Client: The target is a head-tail joining protein from a viral metagenome.

Target sequence: MSEPAVLELELPLERFNMVAAGLQFVIGRPDTEEWLYLLWDKHFDEVLCRCGDMTARVKCVRVFYDDHIKLNKWRIELGKVIATENWGEANPVDIILESTVLG

Starting binder: QLSAKEVFRRLVRRIARALGLSGPAASLAESFLKRLRNNEEARREFAREFLREEAEAADEGGDDDDWADIWMRVARRLVRREIIREARRRQ

Modelled complex:
């Protein structure tokens, strides 16, 4: 029995809310040496997303490099939300409504 | 104070309103968004459309669009498909 491989990501509030709600399924990361080191030839079972004291643990569907000539960035595809912590308790409705994708 | 279920519900209603929908169409939009949470096939479809839409925006010479604009274009397209399917079902 082995522990799941977990990728940790920090997300801004608006992005975090969509991920935690199970409504955002693709996260991009730039083509930098830091992200190359973290993602290249690695396998992940789960992604642990963070925003302040809030967390959302989600399934990792795949991590791949998108070499589209104008994009050139990493893609992290997310699956089902497994669990959240402190979401809702530390994130009042008004903040969520004001910081959602649509303002 | 708010449960995760209540946070989700309020977010979904705000998104449906921002899509410019009312009445039965807004209800279909909310149902579609709730389905994304619980249906792997729906999530995979949304992700594919999101990636495709981002690539098309890049090909058209734009900067990386804000992810929110891309998300909304995909959501509107898929919700409209759901509305059309429902209209055909009622026929």
């Amino acid at each position: 029995m082995s522990e799941p491989a977990v990728l940790e990501l920090e997300l801004p509030l608006e992005r975090f809310n969509m991920v935690a709600a199970g409504l955002q399924f693709v996260i991009g990361r730039p083509d930098t040496e830091e992200w190359l080191y973290l993602l290249w030839d690695k396998h992940f079972d789960e992604v642990l997303c963070r925003c302040g004291d809030m967390t959302a643990r989600v399934k990792c569907v795949r991590v791949f490099y998108d070499d589209h000539i104008k994009l050139n960035k990493w893609r992290i595809e997310l699956g089902k939300v497994i669990a959240t912590e402190n979401w809702g308790e530390a994130n009042p409705v008004d903040i969520i409504l004001e910081s959602t994708v649509l303002g | 104070q708010l449960s995760a279920k209540e946070v989700f519900r309020r977010l979904v209603r705000r998104i449906a309103r921002a899509l410019g929908l009312s009445g039965p169409a807004a209800s279909l939009a909310e149902s579609f968004l709730k389905r994304l949470r619980n249906n792997e096939e729906a999530r995979r479809e949304f992700a594919r459309e999101f990636l495709r839409e981002e690539a098309e925006a890049a090909d058209e010479g734009g900067d990386d669009d804000d992810w929110a604009d891309i998300w909304m274009r995909v959501a509107r397209r898929l919700v409209r498909r759901e509305i059309i399917r429902e209209a055909r079902r009622r026929q």

Consultant: All structures and outcomes here are computed predictions, and none is a laboratory measurement.

Client: The first trial combines S3M and A55R. The binder's Ser3, in helix 1, has no steady contact, and Ala55, in helix 3, only grazes the target's His68 and Leu71.

Consultant: Predicted binding is improved, and this becomes the working design. The binder shifts, with Met3 lying against the target's Trp87, Gly88, Pro92 and Ile95. Arg55 forms a salt bridge with Asp66, hydrogen-bonds to the His68 backbone and rests on His68 and Leu71, despite the nearby positive Arg75. Both longer side chains reach new partners, so either or both could explain the gain.

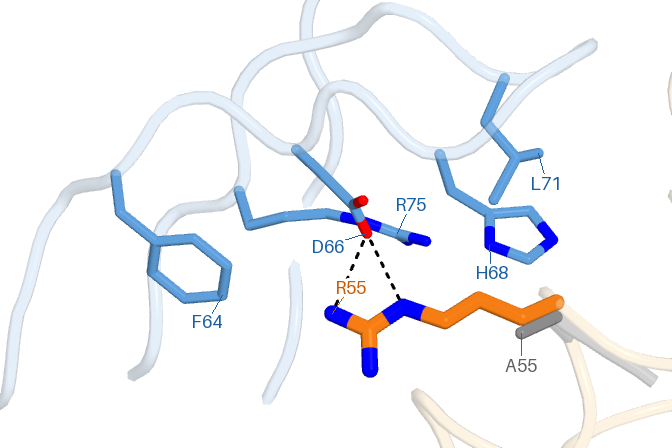
A55R, with the old side chain gray, the new one orange, and the target's Phe64, Asp66, His68, Leu71 and Arg75 blue. Only one of the repeated predictions is pictured each time, with dashes for its possible hydrogen bonds; the discussion ignores those that don't recur across predictions.

Client: What about F46L with E54V, in helix 3? Phe46 touches the target's Phe25, and Glu54 forms salt bridges with its Lys73 and Arg75.

Consultant: The modelled interaction gets much weaker, and the binder can't be placed reliably enough to read contacts. Losing an aromatic ring, a charge or both may be responsible.

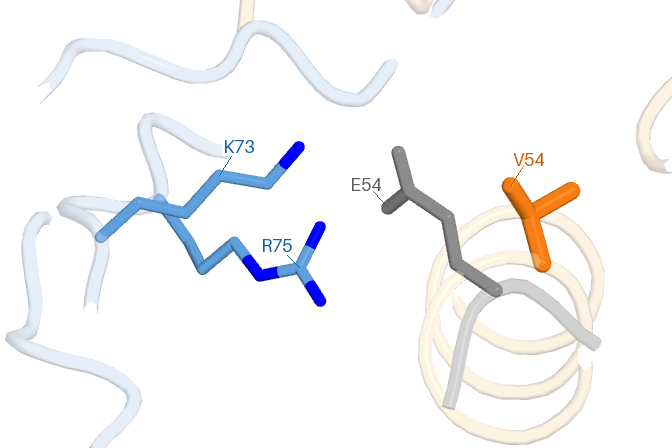
E54V laid onto the earlier design's pose, beside the target's Lys73 and Arg75.

Client: And L11V with A47V? Leu11, in helix 1, meets the target's Met18, while Ala47, in helix 3, sits against its Glu77.

Consultant: Predicted binding is essentially unchanged, so the working design stays. Val11 touches Met18 and Leu23, and Val47 adds Phe25 and Val26. The binder's Phe8 and Leu36 lose the target's Leu23, however, so gains and losses may cancel.

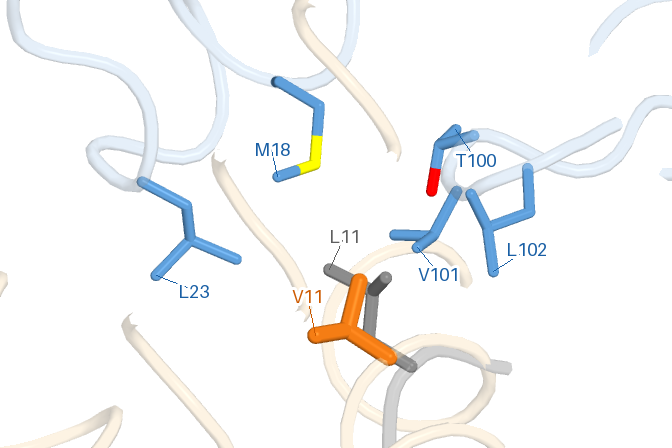
L11V near the target's Met18, Leu23, Thr100, Val101 and Leu102.

Client: What does R55K do? It replaces the arginine that pairs with the target's Asp66 and touches His68 and Leu71.

Consultant: It is predicted to be tolerated, without a gain, and Arg55 stays. Lysine keeps the Asp66 salt bridge and the His68 contact but loses the backbone hydrogen bond and Leu71. That suggests the positive charge matters more than arginine's exact shape.

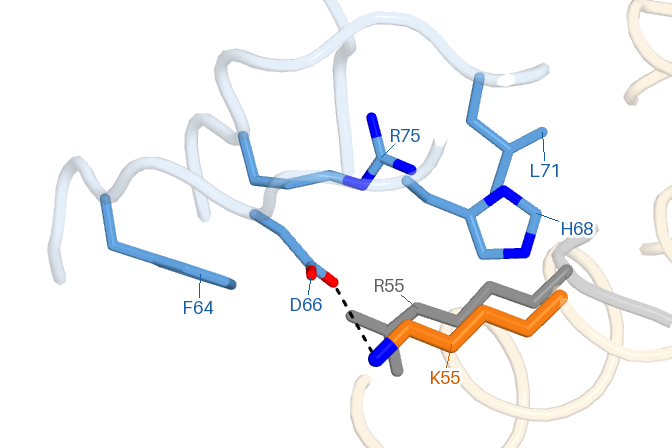
R55K among the target's Phe64, Asp66, His68, Leu71 and Arg75.

Client: The next trial is R43W with R55Q. Arg43, in helix 3, lies along the target's Phe25, Gly79 and Lys80, and Arg55 bridges to its Asp66.

Consultant: Predicted binding is far weaker, and the binder shifts. Trp43 touches Phe25, Leu78 and Gly79, while Gln55 keeps only His68. Neutral glutamine can't form the salt bridge, a plausible cause, but the bulky tryptophan may share the blame.

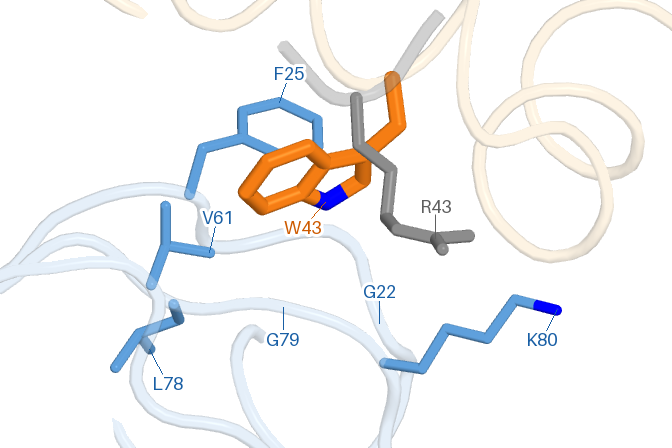
R43W with the target's Gly22, Phe25, Val61, Leu78, Gly79 and Lys80.

Client: How about R10K with R55D? Arg10, in helix 1, just brushes the target's Ile96, and Arg55 still pairs with its Asp66.

Consultant: This pair is predicted to be severely damaging. Lys10 only skims Asp94, and Asp55 scarcely reaches His68, Ile69 and Lys70. I suspect position 55, where an acid replaces Asp66's positive partner, although the milder R10K isn't tested separately.

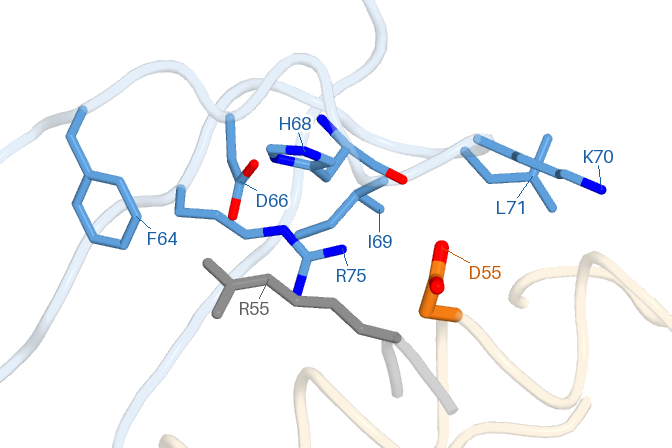
R55D near the target's Phe64, Asp66, His68, Ile69, Lys70, Leu71 and Arg75.

Client: What happens with F8I? Phe8, in helix 1, rests on the target's Leu23.

Consultant: The modelled interaction gets stronger, and Ile8 joins Met3 and Arg55 in the working design. Isoleucine hardly touches Leu23, so the contacts don't explain the gain. A smaller hydrophobic side chain might let the helix settle better, but that is conjecture.

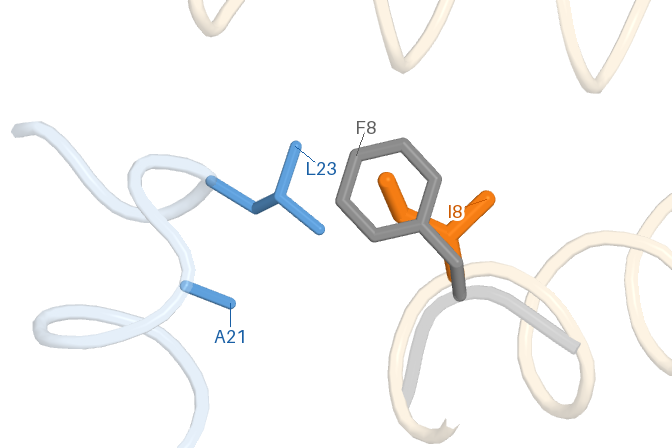
F8I beside the target's Ala21 and Leu23.

Client: Now take A47V with E54D. Ala47 touches the target's Glu77, and Glu54 pairs with its Lys73 and Arg75.

Consultant: There is no real change in predicted binding, and neither mutation is kept. Asp54 holds both salt bridges, and Val47 again reaches Phe25 and Val26. The binder's Arg44 loses its salt bridge to the target's Glu77, which may offset the extra packing.

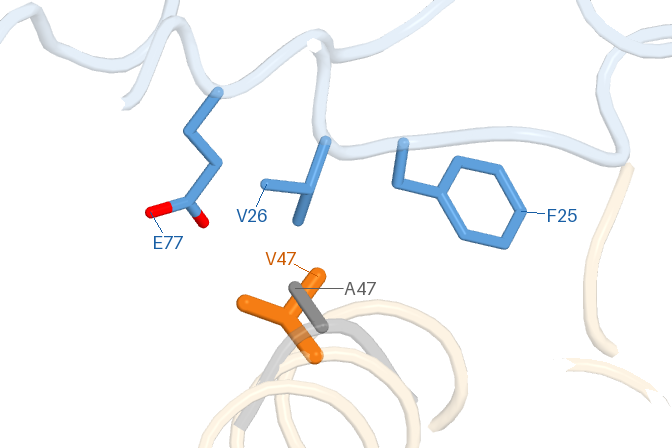
A47V with the target's Phe25, Val26 and Glu77.

Client: What of E60P with W71Q? Glu60, in helix 3, has no lasting contact. Trp71, in helix 4, lies on the target's Met18 and hydrogen-bonds to its Leu23 backbone.

Consultant: Predicted binding is sharply reduced. Pro60 meets Lys70 and Leu71, and Gln71 keeps the hydrogen bond but loses Met18. The tryptophan's broad hydrophobic face may be what counts, though proline could also disturb the helix.

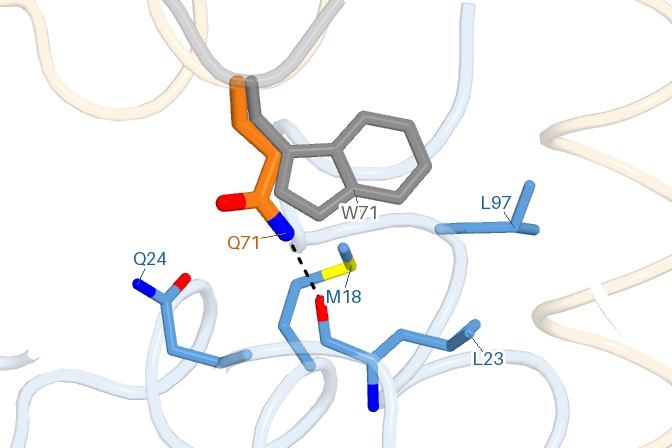
W71Q near the target's Met18, Leu23, Gln24 and Leu97.

Client: And E54D alone, shortening the acid that pairs with the target's Lys73 and Arg75?

Consultant: Predicted binding stays about level, so Glu54 remains. Aspartate reaches both partners, which suggests that this site accepts either length of acid.

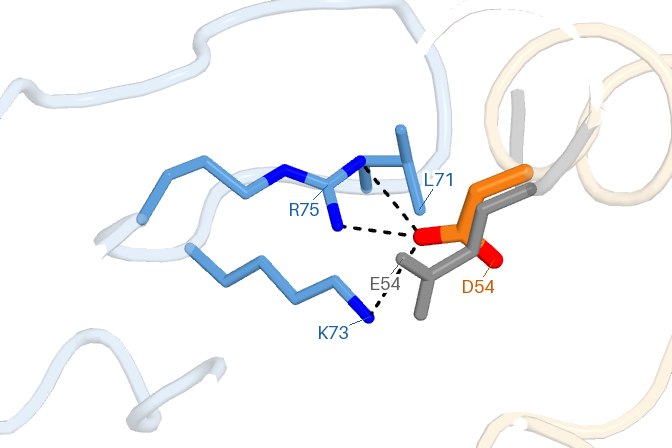
E54D with the target's Leu71, Lys73 and Arg75.

Client: How does F50Y fare? Phe50, in helix 3, sits on the target's Val26.

Consultant: The mutation is predicted to be tolerated, but it isn't adopted. Tyrosine keeps the Val26 contact and finds no new partner, so the ring appears to do the work with or without a hydroxyl.

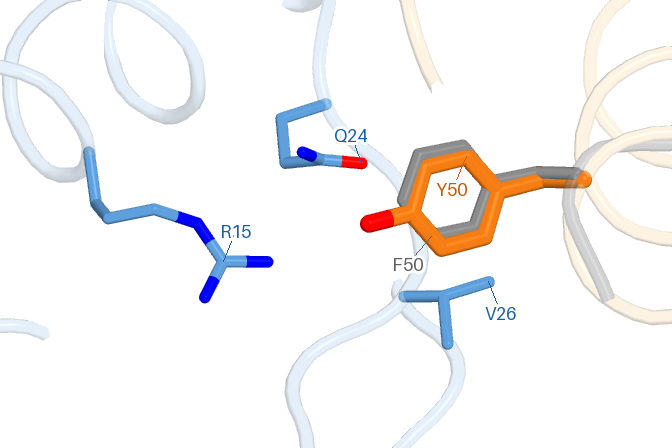
F50Y near the target's Arg15, Gln24 and Val26.

Client: Consider Q1S with I84A. Neither Gln1, at the binder's tip, nor Ile84, in helix 4, touches the target consistently.

Consultant: The modelled interaction is about as strong as before, and the working design stands. Ser1 merely grazes the target's Trp87, and Ala84 has no steady partner. Both positions probably contribute little to the interface.

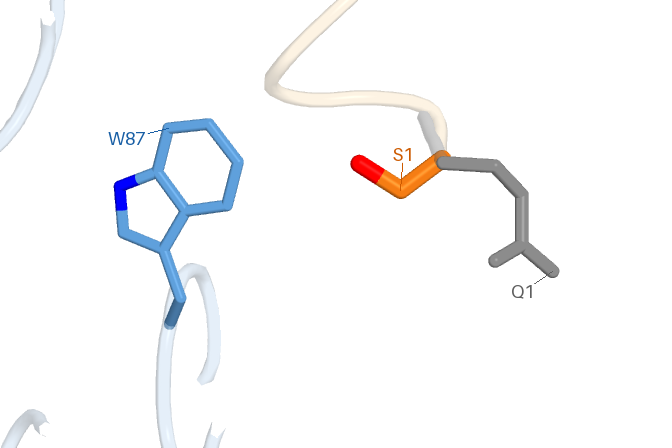
Q1S beside the target's Trp87.

Client: What about L11V by itself? Leu11 contacts the target's Met18.

Consultant: Again predicted binding is unchanged, and Leu11 stays. Valine still reaches Met18, so a smaller hydrophobic side chain seems sufficient.

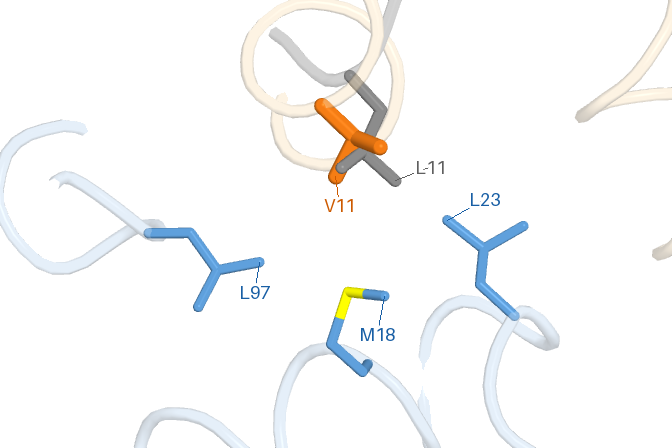
L11V with the target's Met18, Leu23 and Leu97.

Client: And A58K? Ala58, in helix 3, rests against the target's Leu71.

Consultant: It makes no appreciable difference to predicted binding and isn't carried forward. Lys58 touches the target's Lys70 as well as Leu71. There is apparently room for a long side chain, but lysine finds no acidic partner.

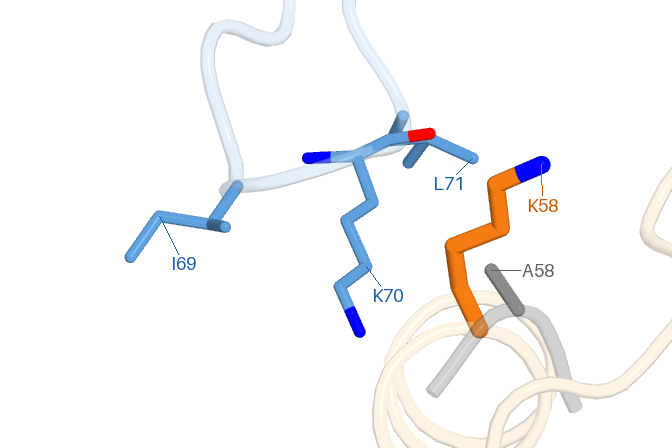
A58K near the target's Ile69, Lys70 and Leu71.

Client: Another trial pairs I8S with L36T. Ile8 lightly touches the target's Leu23, and Leu36, in helix 2, nestles against Leu23 and Phe25.

Consultant: Predicted binding is weaker. Ser8 has no steady contact, and Thr36 only brushes Gly22 and Phe25. The binder shifts, and its Met3 and Ala4 lose the target's Trp87. Small polar side chains probably cover this hydrophobic patch poorly, though the two effects can't be separated.

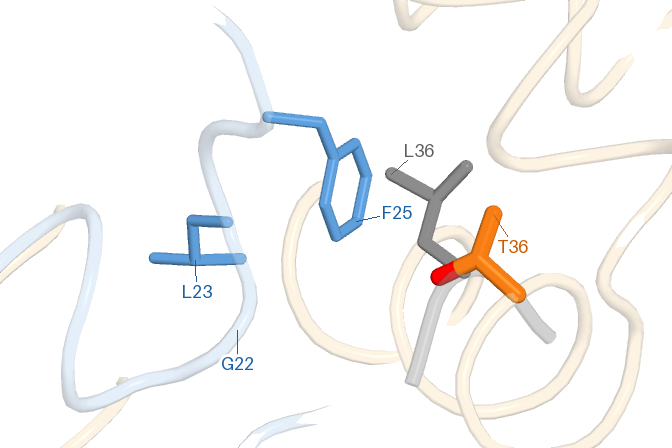
L36T with the target's Gly22, Leu23 and Phe25.

Client: What does A47D do? Ala47 sits against the target's Glu77.

Consultant: The modelled interaction gets far weaker. Asp47 touches Phe25 but brings a negative charge close to Glu77, and the binder's Arg43 loses the target's Gly79 and Lys80. Since neutral valine is tolerated here, charge repulsion is a likelier cause than size.

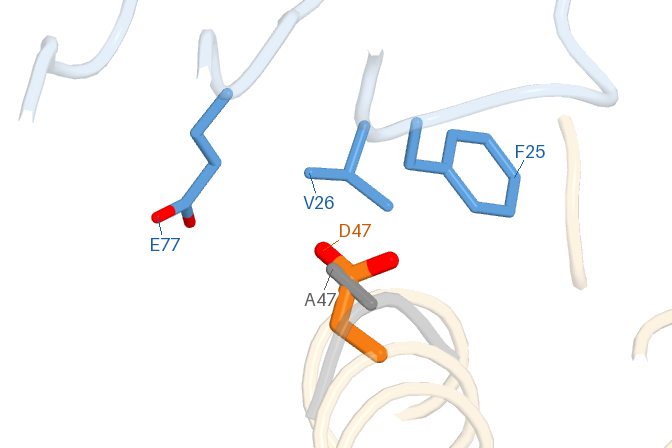
A47D beside the target's Phe25, Val26 and Glu77.

Client: Which design is best overall?

Consultant: The one carrying S3M, F8I and A55R. Its predicted binding is stronger than the starting binder's, and its interface is modelled with confidence.

Final sequence: QLMAKEVIRRLVRRIARALGLSGPAASLAESFLKRLRNNEEARREFAREFLREEREAADEGGDDDDWADIWMRVARRLVRREIIREARRRQ

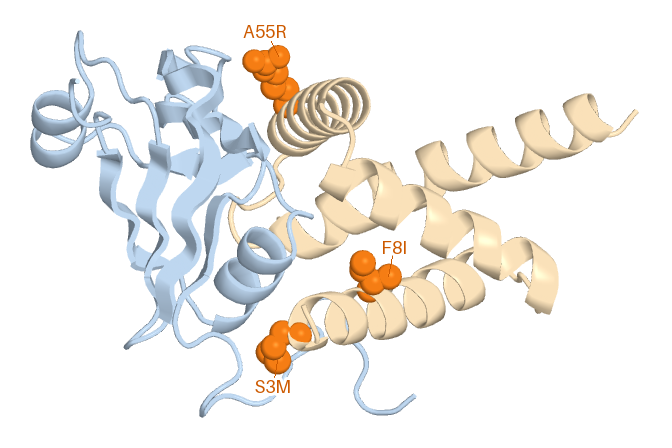
The whole final complex, with the target pale blue, the binder pale orange and the side chains that differ from the start as orange spheres.

Client: So what does this target want from a binder?

Consultant: The predictions favor hydrophobic packing alongside matched charges. On the binder's helix 3, they favor arginine or lysine at 55 for the target's Asp66, and glutamate or aspartate at 54 for its Lys73 and Arg75. Position 47, facing Glu77, suits a small neutral residue, and position 50 takes phenylalanine or tyrosine against Val26.

For the target's hydrophobic surface, the favored design puts Leu36 on Leu23 and Phe25, Phe46 on Phe25, Trp71 on Met18 and Met3 on Trp87, although none of these is tested in isolation. Isoleucine is preferred to phenylalanine at binder position 8, and leucine or valine serves at 11.

The clearest thing to avoid is an acid at 47. With less certainty, because the mutations come in pairs, the predictions also disfavor removing the charges at 54 and 55, shrinking Phe46, or putting polar residues at 8, 36 and 71.